Editing a nanobody against myotrophin

The target is myotrophin from Dinophyceae, possibly a single domain of it.

Target sequence: MDKVAKQLDKGTDINVQDCMGETPLFWAVTGEAVDYLVREGAEIEHRNSLCGCSAFYKFASQGQHKTLKALARHLKKAGVLDKYVDEASSITQRSPLHAAAHNGFVHTVKELLSMGADKDMQDYLGKTALDLARNRGFEEVLRC

Starting nanobody, numbered sequentially along the chain: EVQLVESGGGLVQAGGSLRLSCVASGISIEGDTLAWYRQPPGNERDWVATIDDAGTHYADSVKGRFTVSRDNAKNTLYLQMNSLEPEDTATYYCWDYDALIWGQGTLVTVSS

Modelled complex:
Amino acid sequence: MDKVAKQLDKGTDINVQDCMGETPLFWAVTGEAVDYLVREGAEIEHRNSLCGCSAFYKFASQGQHKTLKALARHLKKAGVLDKYVDEASSITQRSPLHAAAHNGFVHTVKELLSMGADKDMQDYLGKTALDLARNRGFEEVLRC
Amino acid sequence: EVQLVESGGGLVQAGGSLRLSCVASGISIEGDTLAWYRQPPGNERDWVATIDDAGTHYADSVKGRFTVSRDNAKNTLYLQMNSLEPEDTATYYCWDYDALIWGQGTLVTVSS
Repeated sequence: MDKVAKQLDKGTDINVQDCMGETPLFWAVTGEAVDYLVREGAEIEHRNSLCGCSAFYKFASQGQHKTLKALARHLKKAGVLDKYVDEASSITQRSPLHAAAHNGFVHTVKELLSMGADKDMQDYLGKTALDLARNRGFEEVLRC
Repeated sequence: EVQLVESGGGLVQAGGSLRLSCVASGISIEGDTLAWYRQPPGNERDWVATIDDAGTHYADSVKGRFTVSRDNAKNTLYLQMNSLEPEDTATYYCWDYDALIWGQGTLVTVSS
């Protein structure tokens, strides 16, 4: 919330971008902040300028399962959730599931799987999300 | 909260050396694709070096002088900069492509 408030204090445009091309939506840290921003016109499909990554991807990569769940609900209502669930980074070829599993973010992994994430996708080294978790010893992720 | 913090910058004479550090918190950098970028004064950000599980890669302008490395136990990315030139003057940023985060930067000034 504090980061979202700082973005709004810099301007009145709900979609104002920082130097990395990220909007206030990218900096949300609660599901309530996501709901508020979407209600106020936040562009849910906006992509940052550094890697072309969406807020959905960022929330997964940082283990923010509550914001991810909230954003997923809005993406599903807009009919585009399937586009983002498995959308890989162009840099690493890692899906949101890879990113969450790689860091041991168990709750985020569970959310992504409940959304139908493809557990068999391979990153730039041919590794699946479970391979990454196994290499790091994240046993709870492996049980998912 | 996921955070990267760069340090080790400063003023150095041409031909000198510096080692930059980038400490991560909230995530582990082990197995991530990590990079150093730099932004010279008044210019756009340039890629410097990348490290991943496949190895290391360098921009032609720094190859042979800079070495990127990491210490997974300290959750820290390093950039060893040798044979510094005035053209290396820039704010240096570390970036984690997996976590989509970057730090505030550390300024390196190379005097002639």

All structures and effects on binding are computed estimates, untested by experiment.

Problem. Trial 1 makes I27->Y in the binder's CDR1. What happens to the complex?

Solution. The edit is predicted to destabilize it greatly. I27 packs against target N103 and F105, whereas the variant cannot be placed reliably. A tyrosine ring may be too bulky here. The starting nanobody remains the working design.

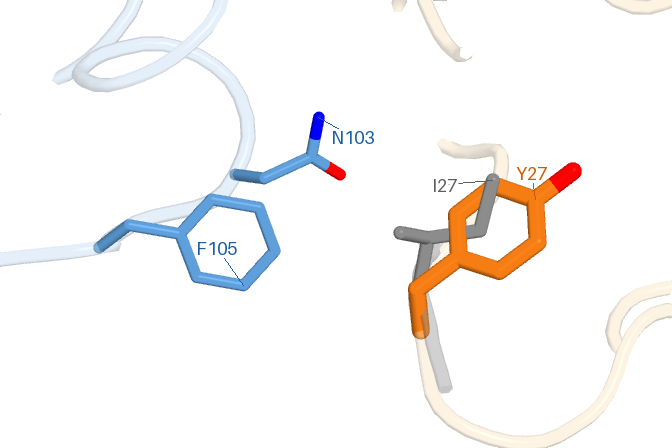
I27->Y near target N103 and F105, overlaid on the earlier pose, with the old side chain gray, the new one orange and target residues blue. Each close-up shows one of several predicted models, with close polar atoms joined by dashes; the discussion ignores those that don't recur across predictions.

Problem. Trial 2 combines A54->E in CDR2 with Y97->E in CDR3. How does the pair fare?

Solution. A large destabilization is predicted, and both edits are dropped. A54 has no steady target contact, while Y97 rests against target I91. The variant's pose is uncertain. A charge beside greasy I91 could be costly, but the two effects cannot be separated.

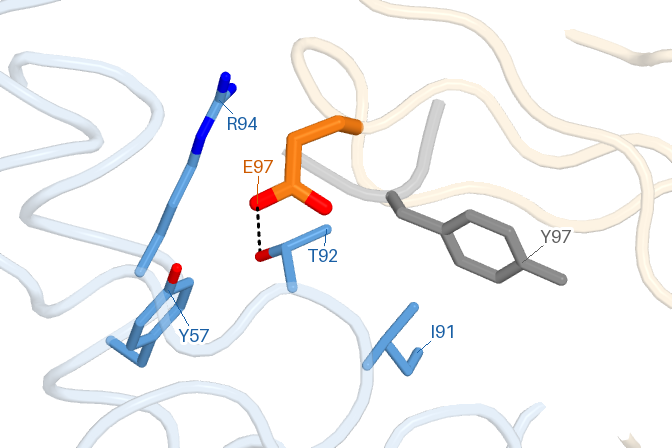
Y97->E with target Y57, I91, T92 and R94.

Problem. What follows from D98->G, in CDR3, in trial 3?

Solution. This is predicted to destabilize the complex, so D98 stays. The aspartate lies against target R94 and forms a salt bridge with it. Glycine can do neither and may also loosen the loop, which could explain why no dependable pose emerges.

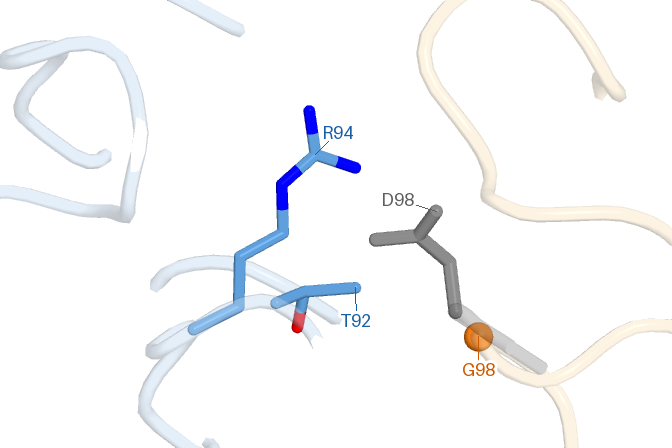
D98->G with target T92 and R94.

Problem. Trial 4 tests W95->M in CDR3. What is the effect?

Solution. Predicted stability is essentially unchanged, and the working design keeps W95. Tryptophan packs against target M20 and L50, while methionine retains only L50. A smaller nonpolar side chain apparently suffices on these target loops.

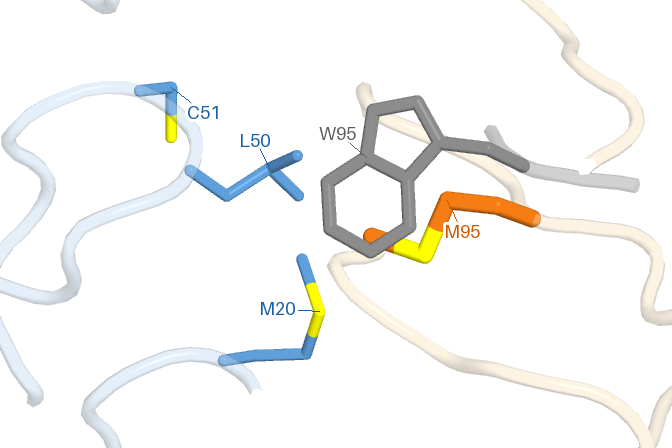
W95->M with target M20, L50 and C51.

Problem. In trial 5, CDR1 receives S28->D. How does the complex respond?

Solution. It is predicted to be strongly destabilized, and the edit is discarded. S28 hydrogen bonds to target R136 and, through backbone, to target N103. Aspartate might seem a natural partner for arginine, yet the variant has no trustworthy pose. Repulsion from the binder's own E30 and D32 is possible, but the contacts do not settle it.

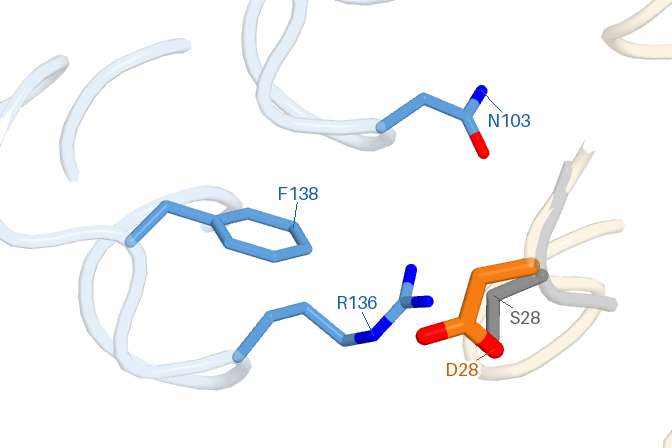
S28->D overlaid on the earlier pose, with target N103, R136 and F138.

Problem. Trial 6 makes T33->S, also in CDR1. What does this do?

Solution. The edit is predicted to destabilize the complex and is set aside. T33 only grazes target T92 and Y124, and the serine variant's placement is unclear. Such faint contacts hardly explain the loss. Perhaps threonine's extra methyl group helps shape the loop.

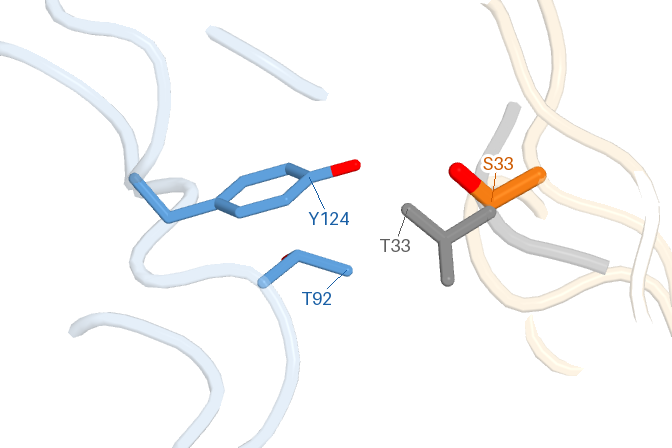
T33->S with target T92 and Y124.

Problem. What comes of L100->E, in CDR3, in trial 7?

Solution. Severe destabilization is predicted, so L100 remains. Leucine nestles among target C51 and C53, in a loop, and Y57 and K58, in a helix. The variant lacks a reliable pose. Despite the lysine, this site probably offers mostly nonpolar surface, where burying a carboxylate is expensive.

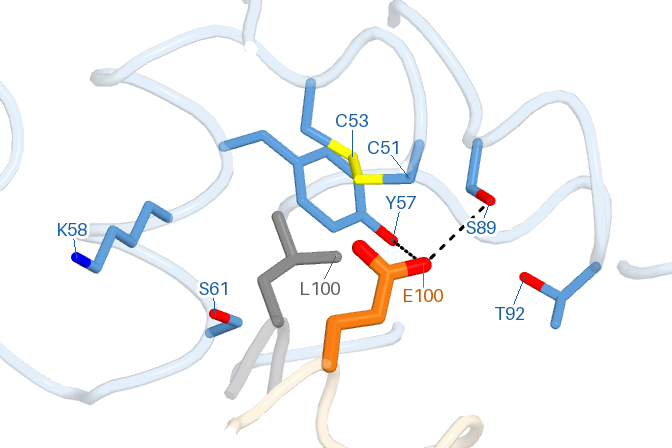
L100->E with target C51, C53, Y57, K58, S61, S89 and T92.

Problem. Trial 8 pairs Y97->R with L100->R in CDR3. What is the result?

Solution. Together they are predicted to destabilize the complex greatly, and neither is kept. Y97's contact with target I91 and L100's site around target Y57 both look poorly suited to charge. With the variant's pose unresolved and two residues changed, neither arginine can be singled out.

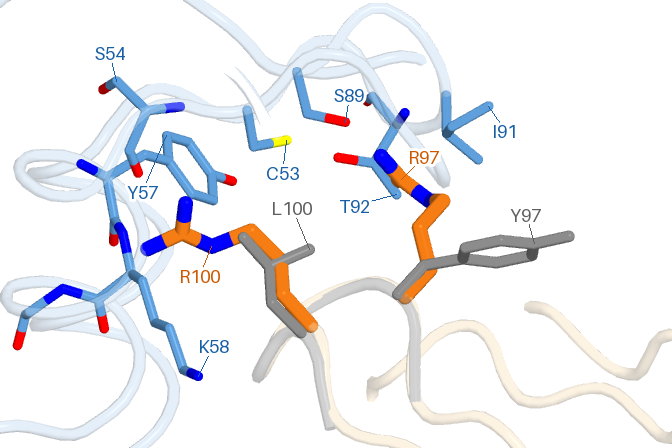
L100->R and Y97->R overlaid on the earlier pose, with target C53, S54, Y57, K58, F59, S89, I91 and T92.

Problem. Trial 9 tries I27->G in CDR1. How does it compare with the working design?

Solution. The complex is predicted to be far less stable, so I27 stays. Glycine has no side chain to lay against target N103 and F105, and no clear pose results. Since tyrosine also fares badly, a medium-sized aliphatic residue may fit best, whether for packing or for supporting CDR1.

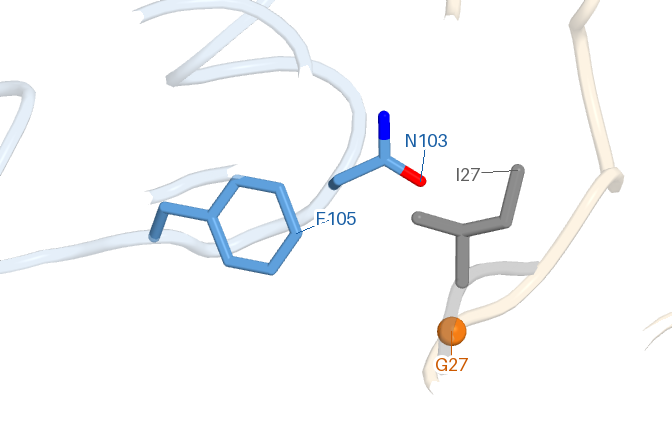
I27->G overlaid on the earlier pose, with target N103 and F105.

Problem. Trial 10 joins G26->I in CDR1 to Y97->H in CDR3. What happens?

Solution. The pair is predicted to destabilize the complex and is not carried forward. G26 merely brushes target F105, Y97 leans on target I91, and the variant cannot be positioned with confidence. Isoleucine might restrict the backbone, or histidine might cover I91 less well.

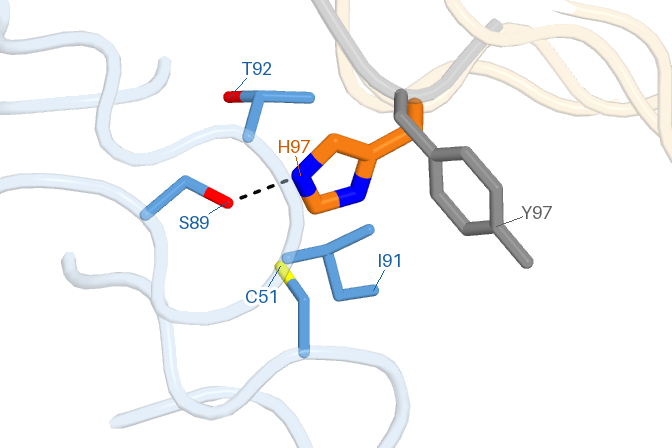
Y97->H with target C51, S89, I91 and T92.

Problem. Trial 11 brings together Y97->F and A99->H in CDR3. How do they fare?

Solution. They are predicted to stabilize the complex, and both enter the working design. F97 keeps the contact with target I91 and adds target C51. A99 makes backbone hydrogen bonds to target S61 and Q62. H99 retains only the Q62 bond, but also packs against and hydrogen bonds to target N103. A less polar ring at 97 and a polar ring at 99 plausibly suit their neighbors, though neither edit is tested alone.

Elsewhere, binder T33 gains packing on target T92, and binder D98 gains packing on target H102 and a backbone bond to N103. The binder loses V2's contact with target Q62, S28's hydrogen bond to R136 and E30's backbone bond to H102.

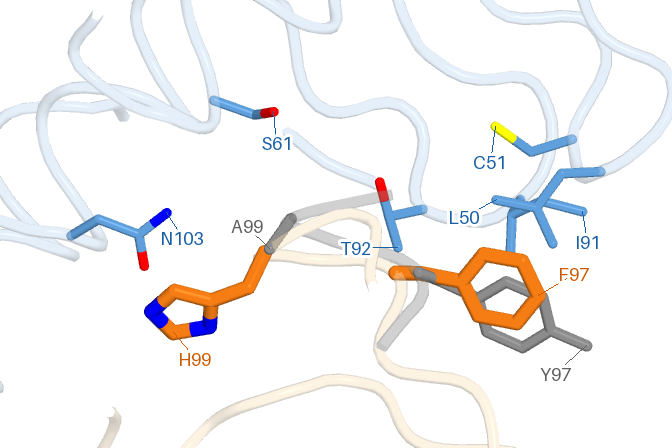
A99->H and Y97->F with target L50, C51, S61, I91, T92 and N103.

Problem. What does L100->M, in CDR3, do in trial 12?

Solution. Stabilization is predicted, and M100 joins the working design. Like the leucine it replaces, it packs against target C51, C53, Y57, K58 and S61, and it adds a backbone hydrogen bond to target Q62. Its flexible, unbranched chain may preserve nonpolar packing while letting the backbone settle.

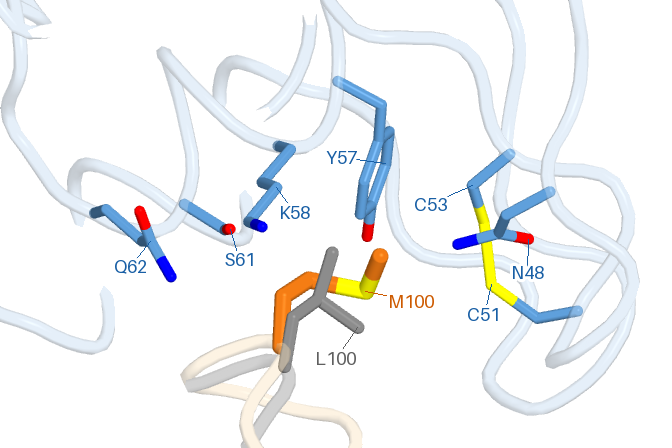
L100->M with target N48, C51, C53, Y57, K58, S61 and Q62.

Problem. Trial 13 combines D32->S in CDR1 with F97->E in CDR3. What is the effect?

Solution. These edits are predicted to destabilize the complex sharply, and both are dropped. In the working design, D32 hydrogen bonds to target H102 and forms a salt bridge with target R136, while F97 covers target C51 and I91. The variant yields no convincing pose. Losing the charge pair, losing the ring, or both could be responsible.

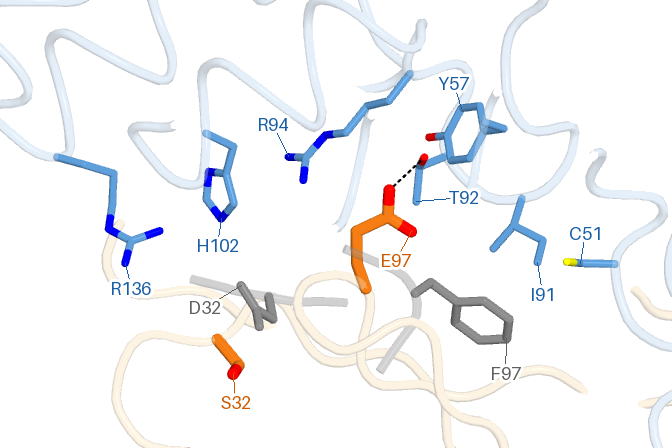
F97->E and D32->S with target C51, Y57, I91, T92, R94, H102 and R136.

Problem. Trial 14 makes A54->L in CDR2. How does the complex respond?

Solution. A large loss of stability is predicted, so A54 is retained. Alanine sits at the fringe of target Y124 and L125, and the leucine variant has no reliable placement. There may be little room here, which would also fit the paired trial containing A54->E.

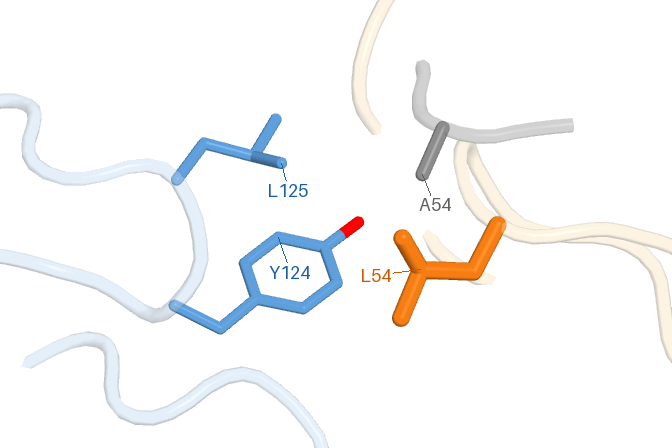
A54->L with target Y124 and L125.

Problem. In trial 15, CDR3 receives M100->N. What follows?

Solution. The edit is predicted to destabilize the complex markedly, and M100 stays. Methionine fills the site around target C51, C53, Y57, K58 and S61 and makes a backbone bond to Q62, while the variant's pose is indeterminate. Asparagine is shorter and polar, suggesting that the site needs nonpolar bulk and that neutrality alone is not enough.

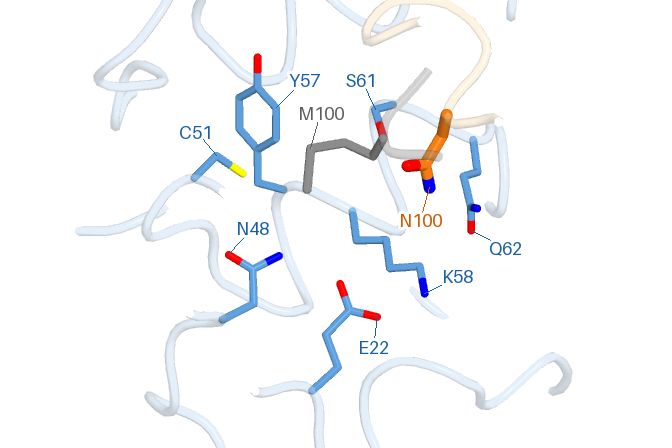
M100->N with target E22, N48, C51, Y57, K58, S61 and Q62.

Problem. Trial 16 tests D52->N in CDR2. What is the result?

Solution. This edit is predicted to stabilize the complex and is carried forward. Both residues pack against target Y124, where a neutral amide may be easier to bury than a carboxylate. Binder A54 gains packing on Y124, binder G31 regains a backbone bond to target R94, and binder R45 loses contact with target M20.

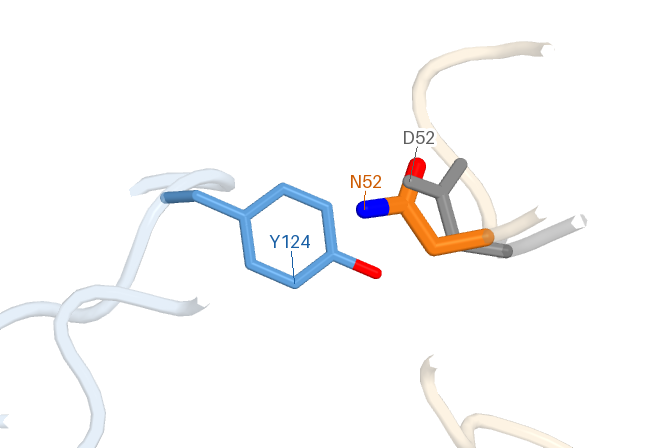
D52->N with target Y124.

The best design overall carries D52->N, Y97->F, A99->H and L100->M. It is predicted to form a far more stable complex than the starting nanobody, with moderate confidence in the modeled interface.

Final sequence: EVQLVESGGGLVQAGGSLRLSCVASGISIEGDTLAWYRQPPGNERDWVATINDAGTHYADSVKGRFTVSRDNAKNTLYLQMNSLEPEDTATYYCWDFDHMIWGQGTLVTVSS

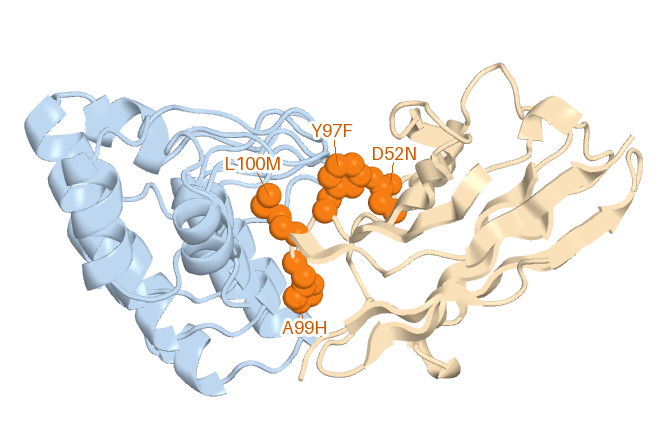
The final complex, with the target pale blue, the binder pale orange and side chains that differ from the start as orange spheres.

The predictions favor a binder anchored by CDR3. Position 100 wants a nonpolar side chain against target C53, Y57 and K58, with methionine preferred to leucine. Acidic D98 pairs with target R94. F97, on target C51 and I91, and H99, at target Q62 and N103, are favored as a pair. Position 95 accepts tryptophan or methionine against target L50, and framework Y37 and W102 add packing on target L50 and M20, respectively.

Around this core, the predictions favor neutral N52 and small A54 beside target Y124, along with keeping I27, S28 and T33 in CDR1. D32 bonds to target H102, though its contribution is never isolated. They disfavor polar or charged residues at 100, glycine at 98, tyrosine or glycine at 27, aspartate at 28, serine at 33 and leucine at 54. Charge or histidine at 97 also looks unpromising, on the evidence of paired edits only.